User: The target is a phosphopantetheine-binding protein from Bacillota, possibly one domain of it: MKMQRETIRQKVQEIAGKLFINTEPLEGAPDNFVHTYRMTSIDVLEFLLAIESEYEFEFEDDCLNENTLTDLNLLLNLIEAALKKRIVL

The starting nanobody is: QVQLVESGGGLVQPRGSLRLSCAASGFTISDFIMSWYRQAPGKEREMVSTILVSRGVINYSDSVKGRFTISRDNAKNTVYLHMNSLKPEDTAVYYCNADNMKGNPWGQGTQVTVSS

Backbone model:
């Protein structure tokens, strides 16, 4: 199964909008979810876990922190890599 | 009925240690992100530490990193906060919470007082 990067980006942004529906998004750093939603450490974990549920994989434990969410390109790279591994088996 | 009961607080000297307990009932902690918070008089409640119980993934606030340790005992359905090198600014009521559980109530907390 191939997932287009733009489709993943839109889905991830949709998940964030639903999880943080009561938070007005900040402007100025569109690739940084932590800034956009003023995410606490708990918010970071909840968001990363929601992504795992959507795509049925687990991030490495050392990626379950805010650094994974301050750079959208890093996040998308991690998701794409995980989806490639599922195709192998 | 969901219930969280904090205990283990008390009066302690600076650079002392305490162990707080959070006993959970009505749900299994292994399904949740469990956290410790604290609230000092006149201040907003702040997160101290979190644990994703199922995977043991832990985060600390900068103010306590290196001094506090969160842990869990799934058999006892209990989360702990081991507090070392305590400072007067650690004085607060400490609460635990299942942060990804919708609508769960806050308990009364446990008072930690570090003498100055």
């Amino acid at each position: 199964m191939k997932m287009q990067r733009e489709t993943i980006r839109q889905k991830v942004q949709e998940i964030a909008g639903k999880l943080f529906i009561n938070t007005e998004p900040l402007e100025g750093a569109p690739d940084n979810f932590v800034h956009t939603y003023r995410m606490t450490s708990i918010d970071v974990l909840e968001f990363l876990l929601a992504i795992e549920s959507e795509y049925e994989f687990e991030f490495e434990d050392d990626c379950l922190n805010e650094n994974t969410l301050t750079d959208l390109n890093l996040l998308l790279n991690l998701i794409e890599a995980a989806l490639k591994k599922r195709i192998v088996l | 009925q969901v219930q969280l009961v904090e205990s283990g607080g008390g009066l302690v000297q600076p650079r002392g240690s305490l162990r707080l307990s959070c006993a959970a009932s009505g749900f299994t902690i292994s399904d949740f992100i469990m956290s410790w918070y604290r609230q000092a008089p006149g201040k907003e409640r702040e997160m101290v530490s979190t644990i994703l119980v199922s995977r043991g993934v832990i985060n600390y606030s900068d103010s306590v990193k290196g001094r506090f340790t969160i842990s869990r005992d799934n058999a006892k359905n209990t989360v702990y906060l081991h507090m070392n090198s305590l400072k007067p600014e650690d004085t607060a009521v400490y609460y635990c919470n299942a942060d990804n559980m919708k609508g769960n109530p806050w308990g009364q907390g446990t008072q930690v007082t570090v003498s100055s």

Where do they meet?

Advisor: At a largely helical site where the target's hydrophobic Ile42, Leu45, Leu49 and Leu64 lie among acidic residues, including Glu46, Glu52 and Asp61. The nanobody contributes Ile33 from CDR1, Thr50, Leu52, Arg55 and Val57 from CDR2, and Asp99 from CDR3, numbered sequentially rather than by an antibody scheme. Every structure and binding effect here is a computed estimate, not a measurement.

User: The nanobody's Ser35, in CDR1, only grazes the target's Ile42. Is S35V bad news for binding?

Advisor: No, predicted binding rises sharply, and this candidate becomes the current lead. Val35 packs against Ile42, probably a better partner for that hydrocarbon side chain than a hydroxyl is. The gain comes even though the binder's Asp99 now sits near the target's like-charged Glu46.

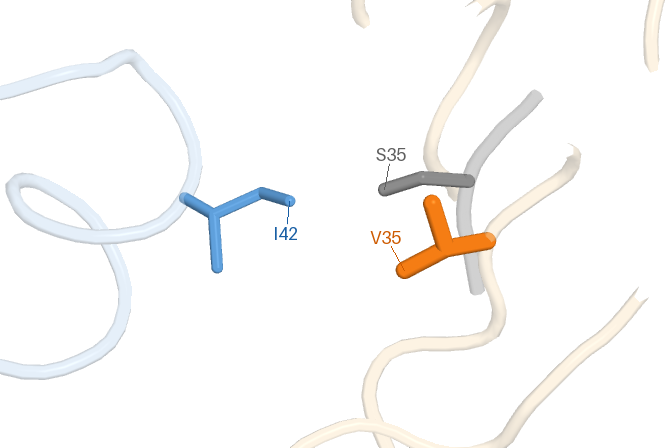
S35V beside the target's Ile42, with the old side chain gray, the new one orange and target residues blue. The close-ups each come from a single predicted structure, whose polar contacts are dashed; the discussion ignores those that don't recur across predictions.

User: Leu52, in the binder's CDR2, rests on the target's Leu49. How does binding shift, if at all, with L52V?

Advisor: It shifts downward in the prediction. Val52 contacts the target's Leu45 instead, apparently too short to keep the Leu49 contact.

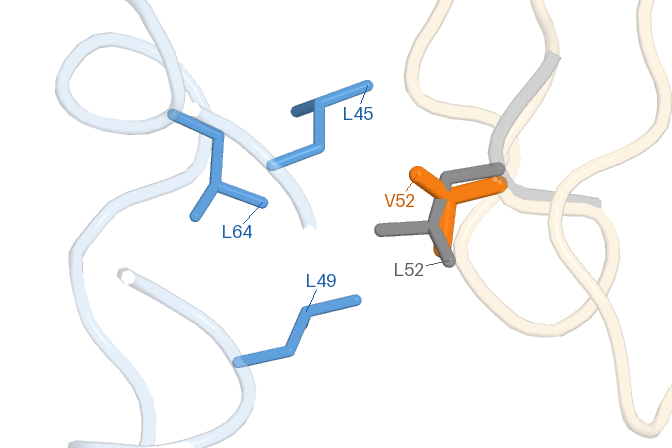
L52V with the target's Leu45, Leu49 and Leu64.

User: In which direction does L52I, at that same contact with Leu49, push binding?

Advisor: Downward, as modelled. Ile52 still reaches Leu49, and the binder's Met47 gains a contact with the target's Ile42, so the contacts don't explain the drop. Branching nearer the backbone may fit less well.

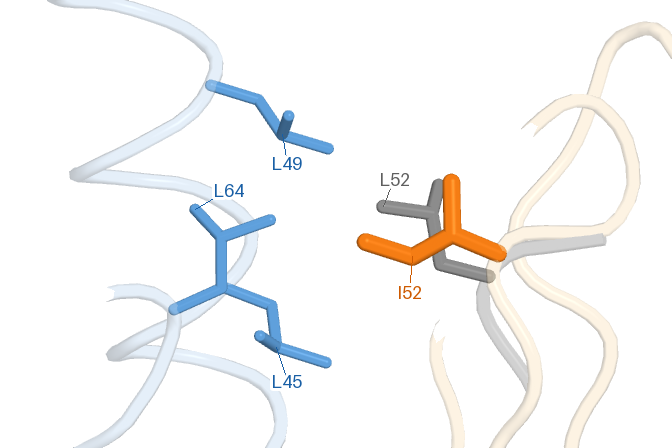
L52I with the target's Leu45, Leu49 and Leu64.

User: Asn100, in CDR3, just brushes the target's Glu46. True or false: N100Y would outperform the current lead.

Advisor: False, it is predicted to underperform. Tyr100 also makes only glancing contact with Glu46, while the binder's Ile33 now packs against that glutamate. The ring seems to add bulk without finding a partner.

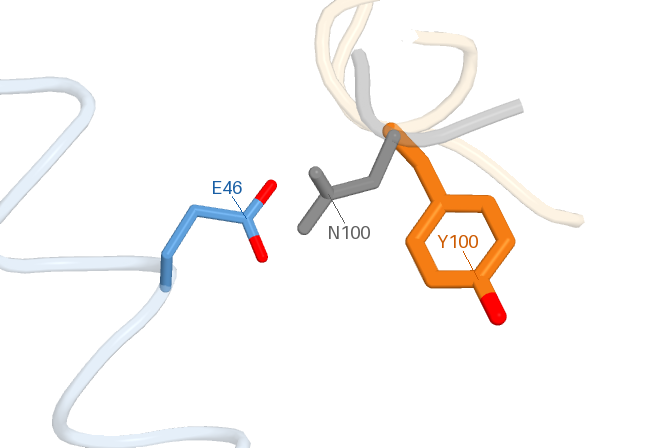
N100Y beside the target's Glu46.

User: The binder's Val57, in CDR2, lies against the target's Asp61 and Leu64. Does V57W spell trouble?

Advisor: Yes, predicted binding suffers badly. The candidate has no reliable docked arrangement, so new contacts can't be read. Tryptophan is plausibly too large for the space.

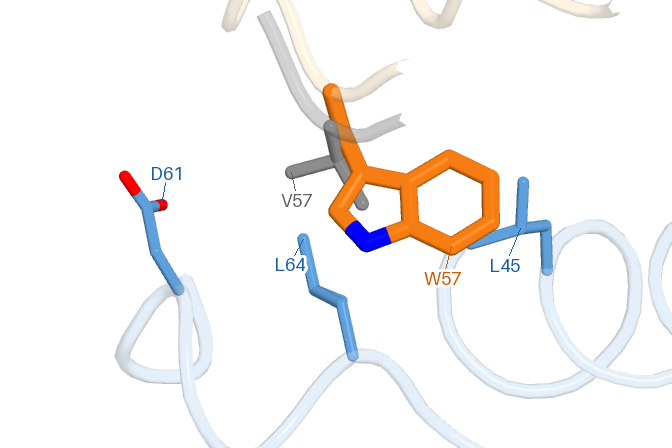
V57W with the target's Leu45, Asp61 and Leu64.

User: In the current lead, CDR2's Arg55 forms salt bridges with the target's Glu52 and Asp61, hydrogen-bonds to the Phe59 backbone, and packs against Glu58 and Leu64. How does binding shift with R55N?

Advisor: Steeply downward in the prediction, with no trustworthy placement of the binder. Short, neutral asparagine presumably cannot replace a long, positive side chain linking two carboxylates.

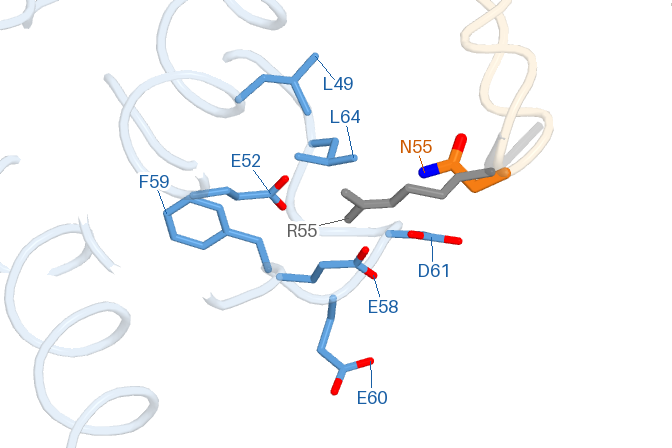
R55N laid onto the earlier design's pose, with target residues including Glu52, Phe59 and Asp61.

User: Ile33, in CDR1, sits on the target's Leu45 and Leu49. Which way does I33K push binding?

Advisor: Far downward, as computed, and the docking becomes uncertain. Although the site has acidic residues, this position faces two leucines, where burying a charge is probably costly.

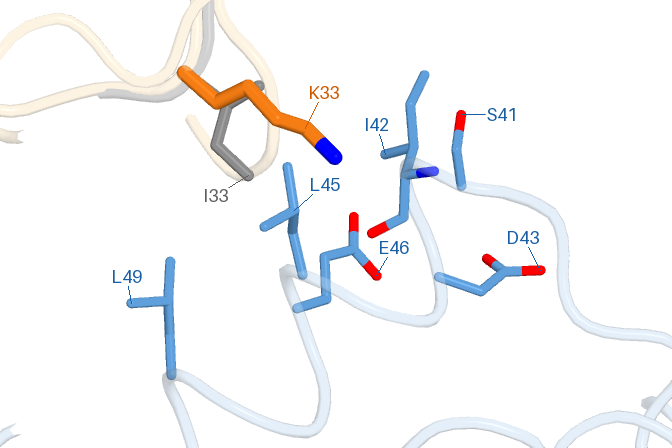
I33K laid onto the earlier design's pose, with target residues including Leu45, Glu46 and Leu49.

User: Back to the binder's Leu52, on the target's Leu49. True or false: L52M would beat the current lead.

Advisor: False, it is predicted to fall far behind, with no dependable pose. Methionine is hydrophobic too, but its flexible, unbranched chain may not reproduce leucine's fit.

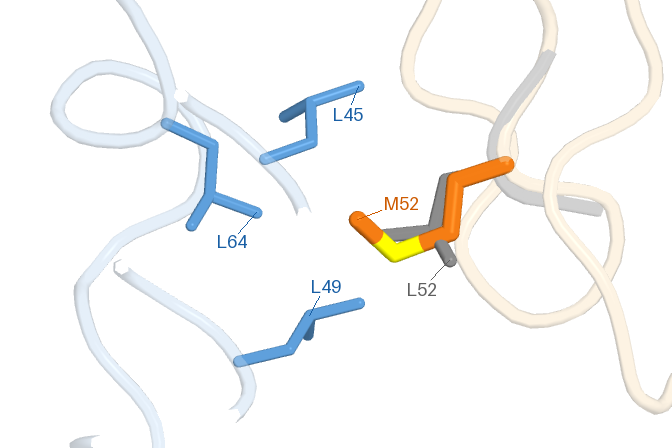
L52M with the target's Leu45, Leu49 and Leu64.

User: Is R55S, replacing the arginine that bridges the target's Glu52 and Asp61, bad news?

Advisor: Yes, expected binding drops heavily, and the binder can't be placed with confidence. Serine can hydrogen-bond, but likely lacks both the reach and the charge needed here.

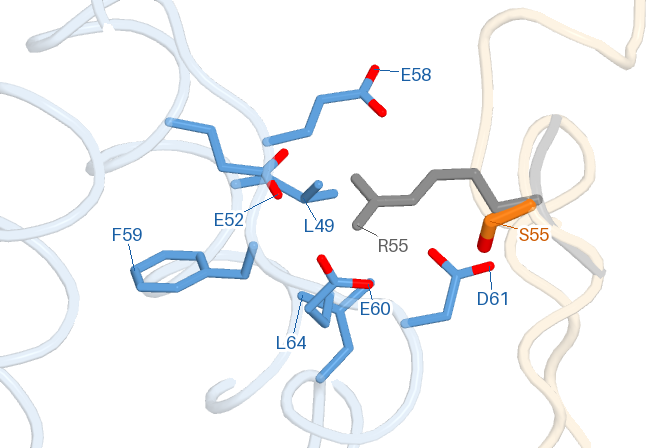
R55S laid onto the earlier design's pose, with target residues including Glu52, Phe59 and Asp61.

User: How does binding shift when V57L replaces the valine touching the target's Asp61 and Leu64?

Advisor: It is predicted to weaken. Leu57 keeps Leu64 but loses Asp61, and the binder's Arg55 no longer packs against the target's Glu58. The longer side chain may disturb the fit of its neighbour.

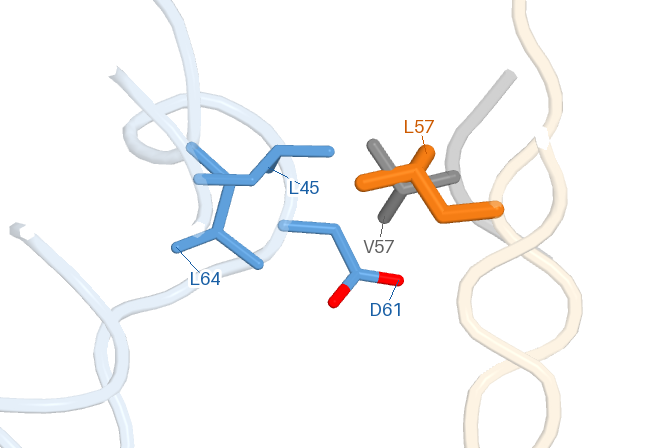
V57L with the target's Leu45, Asp61 and Leu64.

User: Asp99, in CDR3, touches the target's Ile42 and Glu46, putting two negative charges close together. In which direction does D99L push binding?

Advisor: Downward, by the prediction. Leu99 touches both residues without the repulsion, and the binder's Met47 picks up Ile42, so the contacts leave the loss unexplained. Removing an apparent charge conflict doesn't guarantee a gain.

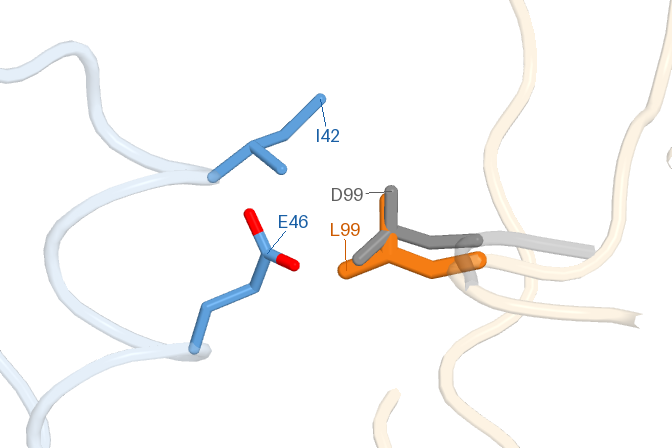
D99L with the target's Ile42 and Glu46.

User: True or false: V57S, at the valine resting on the target's Asp61 and Leu64, would outperform the current lead.

Advisor: False, it does far worse in the prediction and yields no credible pose. Small, polar serine probably offers Leu64 too little hydrophobic surface.

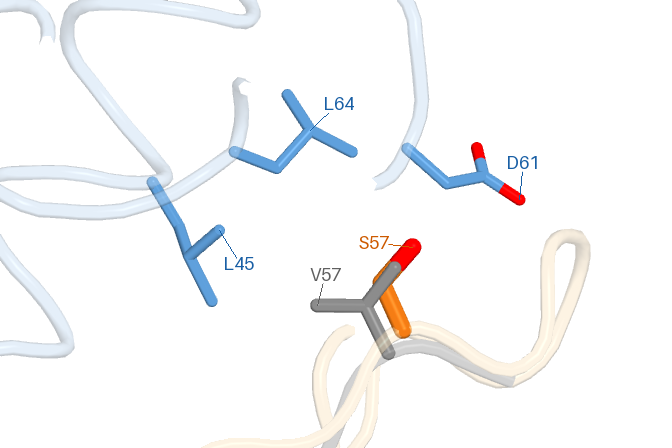
V57S with the target's Leu45, Asp61 and Leu64.

User: Does L52F hurt, swapping the binder leucine that meets the target's Leu49?

Advisor: Yes, modelled binding falls a long way, and no convincing pose emerges. The rigid ring may be too bulky. With valine, isoleucine and methionine also losing, shape seems to matter beyond hydrophobicity.

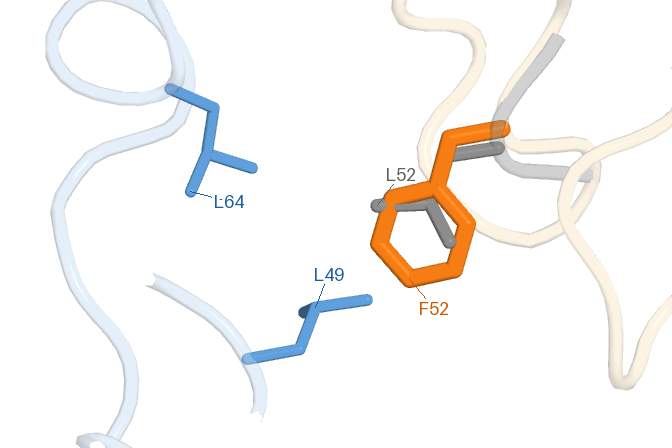
L52F with the target's Leu49 and Leu64.

User: Thr50, in CDR2, packs against the target's Ile42. How does binding shift with T50H?

Advisor: Strongly upward in the prediction, so the current lead now carries S35V+T50H. His50 keeps Ile42, adds packing against the target's Ser41 and Leu45, and hydrogen-bonds to Ser41. Its ring likely suits this spot by offering both a flat face for hydrophobic neighbours and a polar nitrogen for the serine.

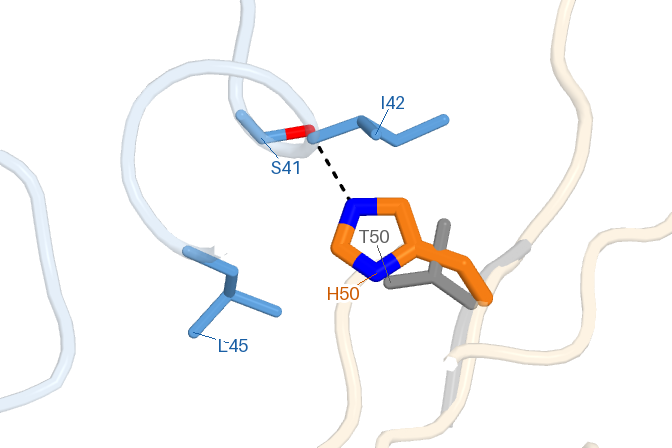
T50H with the target's Ser41, Ile42 and Leu45.

User: The binder's Val35 sits against the target's Ile42. Which way does V35M push binding?

Advisor: Downward, as computed. Met35 touches Ile42 too, so the contacts give no clear cause. Compact valine may fill the space more neatly than a long, flexible chain.

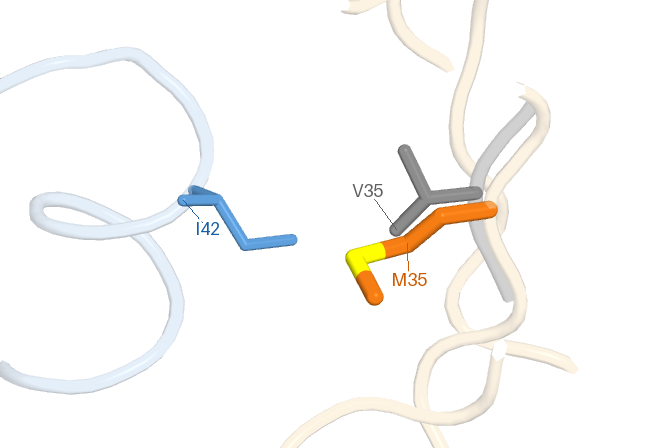
V35M beside the target's Ile42.

User: Arg55 still pairs with the target's Glu52 and Asp61. True or false: R55V would beat the current lead.

Advisor: False, it is expected to trail by a wide margin, with no reliable docking. Valine can supply neither the salt bridges nor the side-chain hydrogen bond to the target's Phe59 backbone, which probably accounts for the loss.

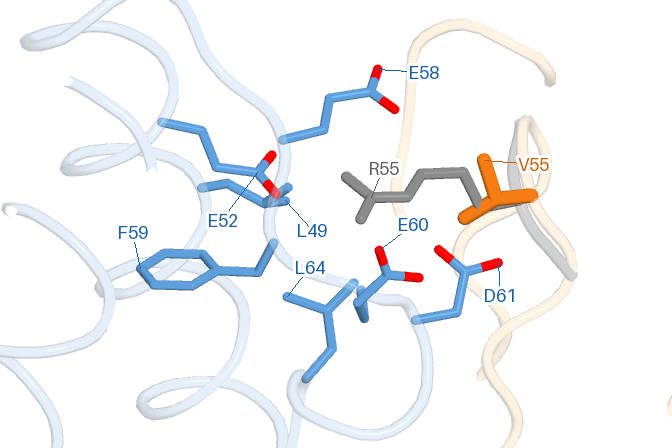
R55V laid onto the earlier design's pose, with target residues including Glu52, Phe59 and Asp61.

User: Is V57K bad news, given that the valine touches the target's Asp61 and Leu64?

Advisor: Yes, predicted binding suffers. Lys57 packs against Leu64 and hydrogen-bonds to the backbone of Asp61, but forms no salt bridge with it. Like leucine, lysine preserves some hydrophobic contact, yet seemingly fits less snugly than valine.

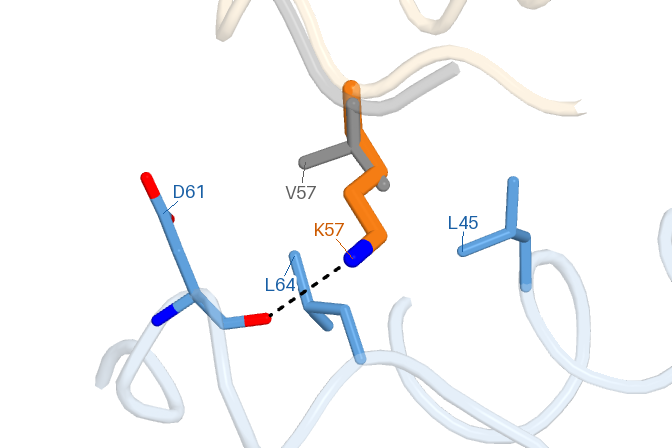
V57K with the target's Leu45, Asp61 and Leu64.

User: How does binding shift with R55Y, in place of the arginine linking the target's Glu52, Asp61 and Phe59 backbone?

Advisor: Far downward in the prediction. The binder adopts a different pose, with Tyr55 against the target's Ala50 and hydrogen-bonded to Glu54. That suggests the arginine helps fix the binder's orientation, a job none of these neutral replacements takes over.

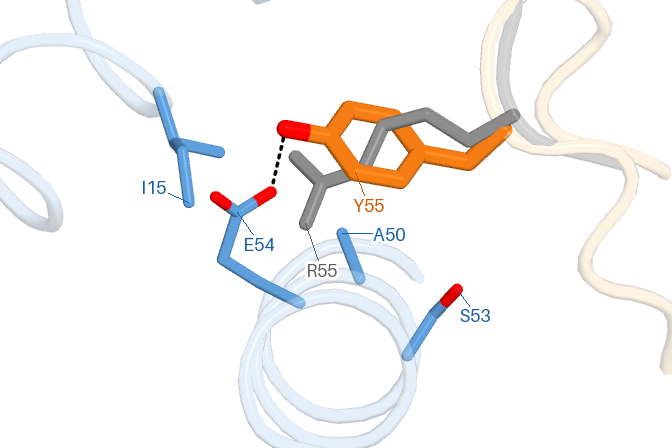
R55Y with the old binder laid onto the new pose, showing the target's Ile15, Ala50, Ser53 and Glu54.

User: Which design comes out best overall?

Advisor: The one carrying S35V+T50H, predicted to bind far better than the start, with a confidently modelled interface: QVQLVESGGGLVQPRGSLRLSCAASGFTISDFIMVWYRQAPGKEREMVSHILVSRGVINYSDSVKGRFTISRDNAKNTVYLHMNSLKPEDTAVYYCNADNMKGNPWGQGTQVTVSS

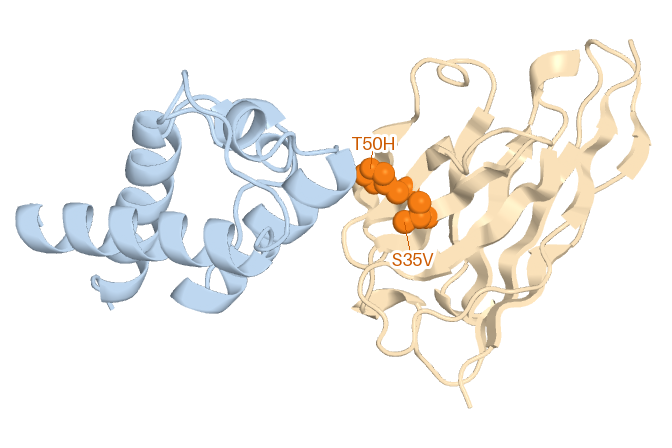
The final complex, with the target pale blue, the binder pale orange and the side chains that differ from the start as orange spheres.

User: What does this target want from a binder?

Advisor: The predictions favor closely fitted packing on its hydrophobic patch, with a positive anchor alongside. The anchor is the binder's Arg55, joining the target's Glu52, Asp61 and Phe59 backbone.

Around the target's Ile42, they favor compact, hydrophobic valine at binder position 35 and histidine at 50, which also reaches Leu45 and hydrogen-bonds to Ser41. The binder's Ile33 covers the target's Leu45 and Leu49, Leu52 meets Leu49, and Val57 fits against Asp61 and Leu64. In the final model, the binder's Asn59 also touches Ser41 and its Asn100 hydrogen-bonds to Glu46, while Asp99 is preferred to leucine despite lying near that glutamate.

They argue against neutral replacements at 55, a lysine at 33, a longer chain at 35, an aromatic ring at 100, and changes of size or shape at 52 and 57, even conservative ones.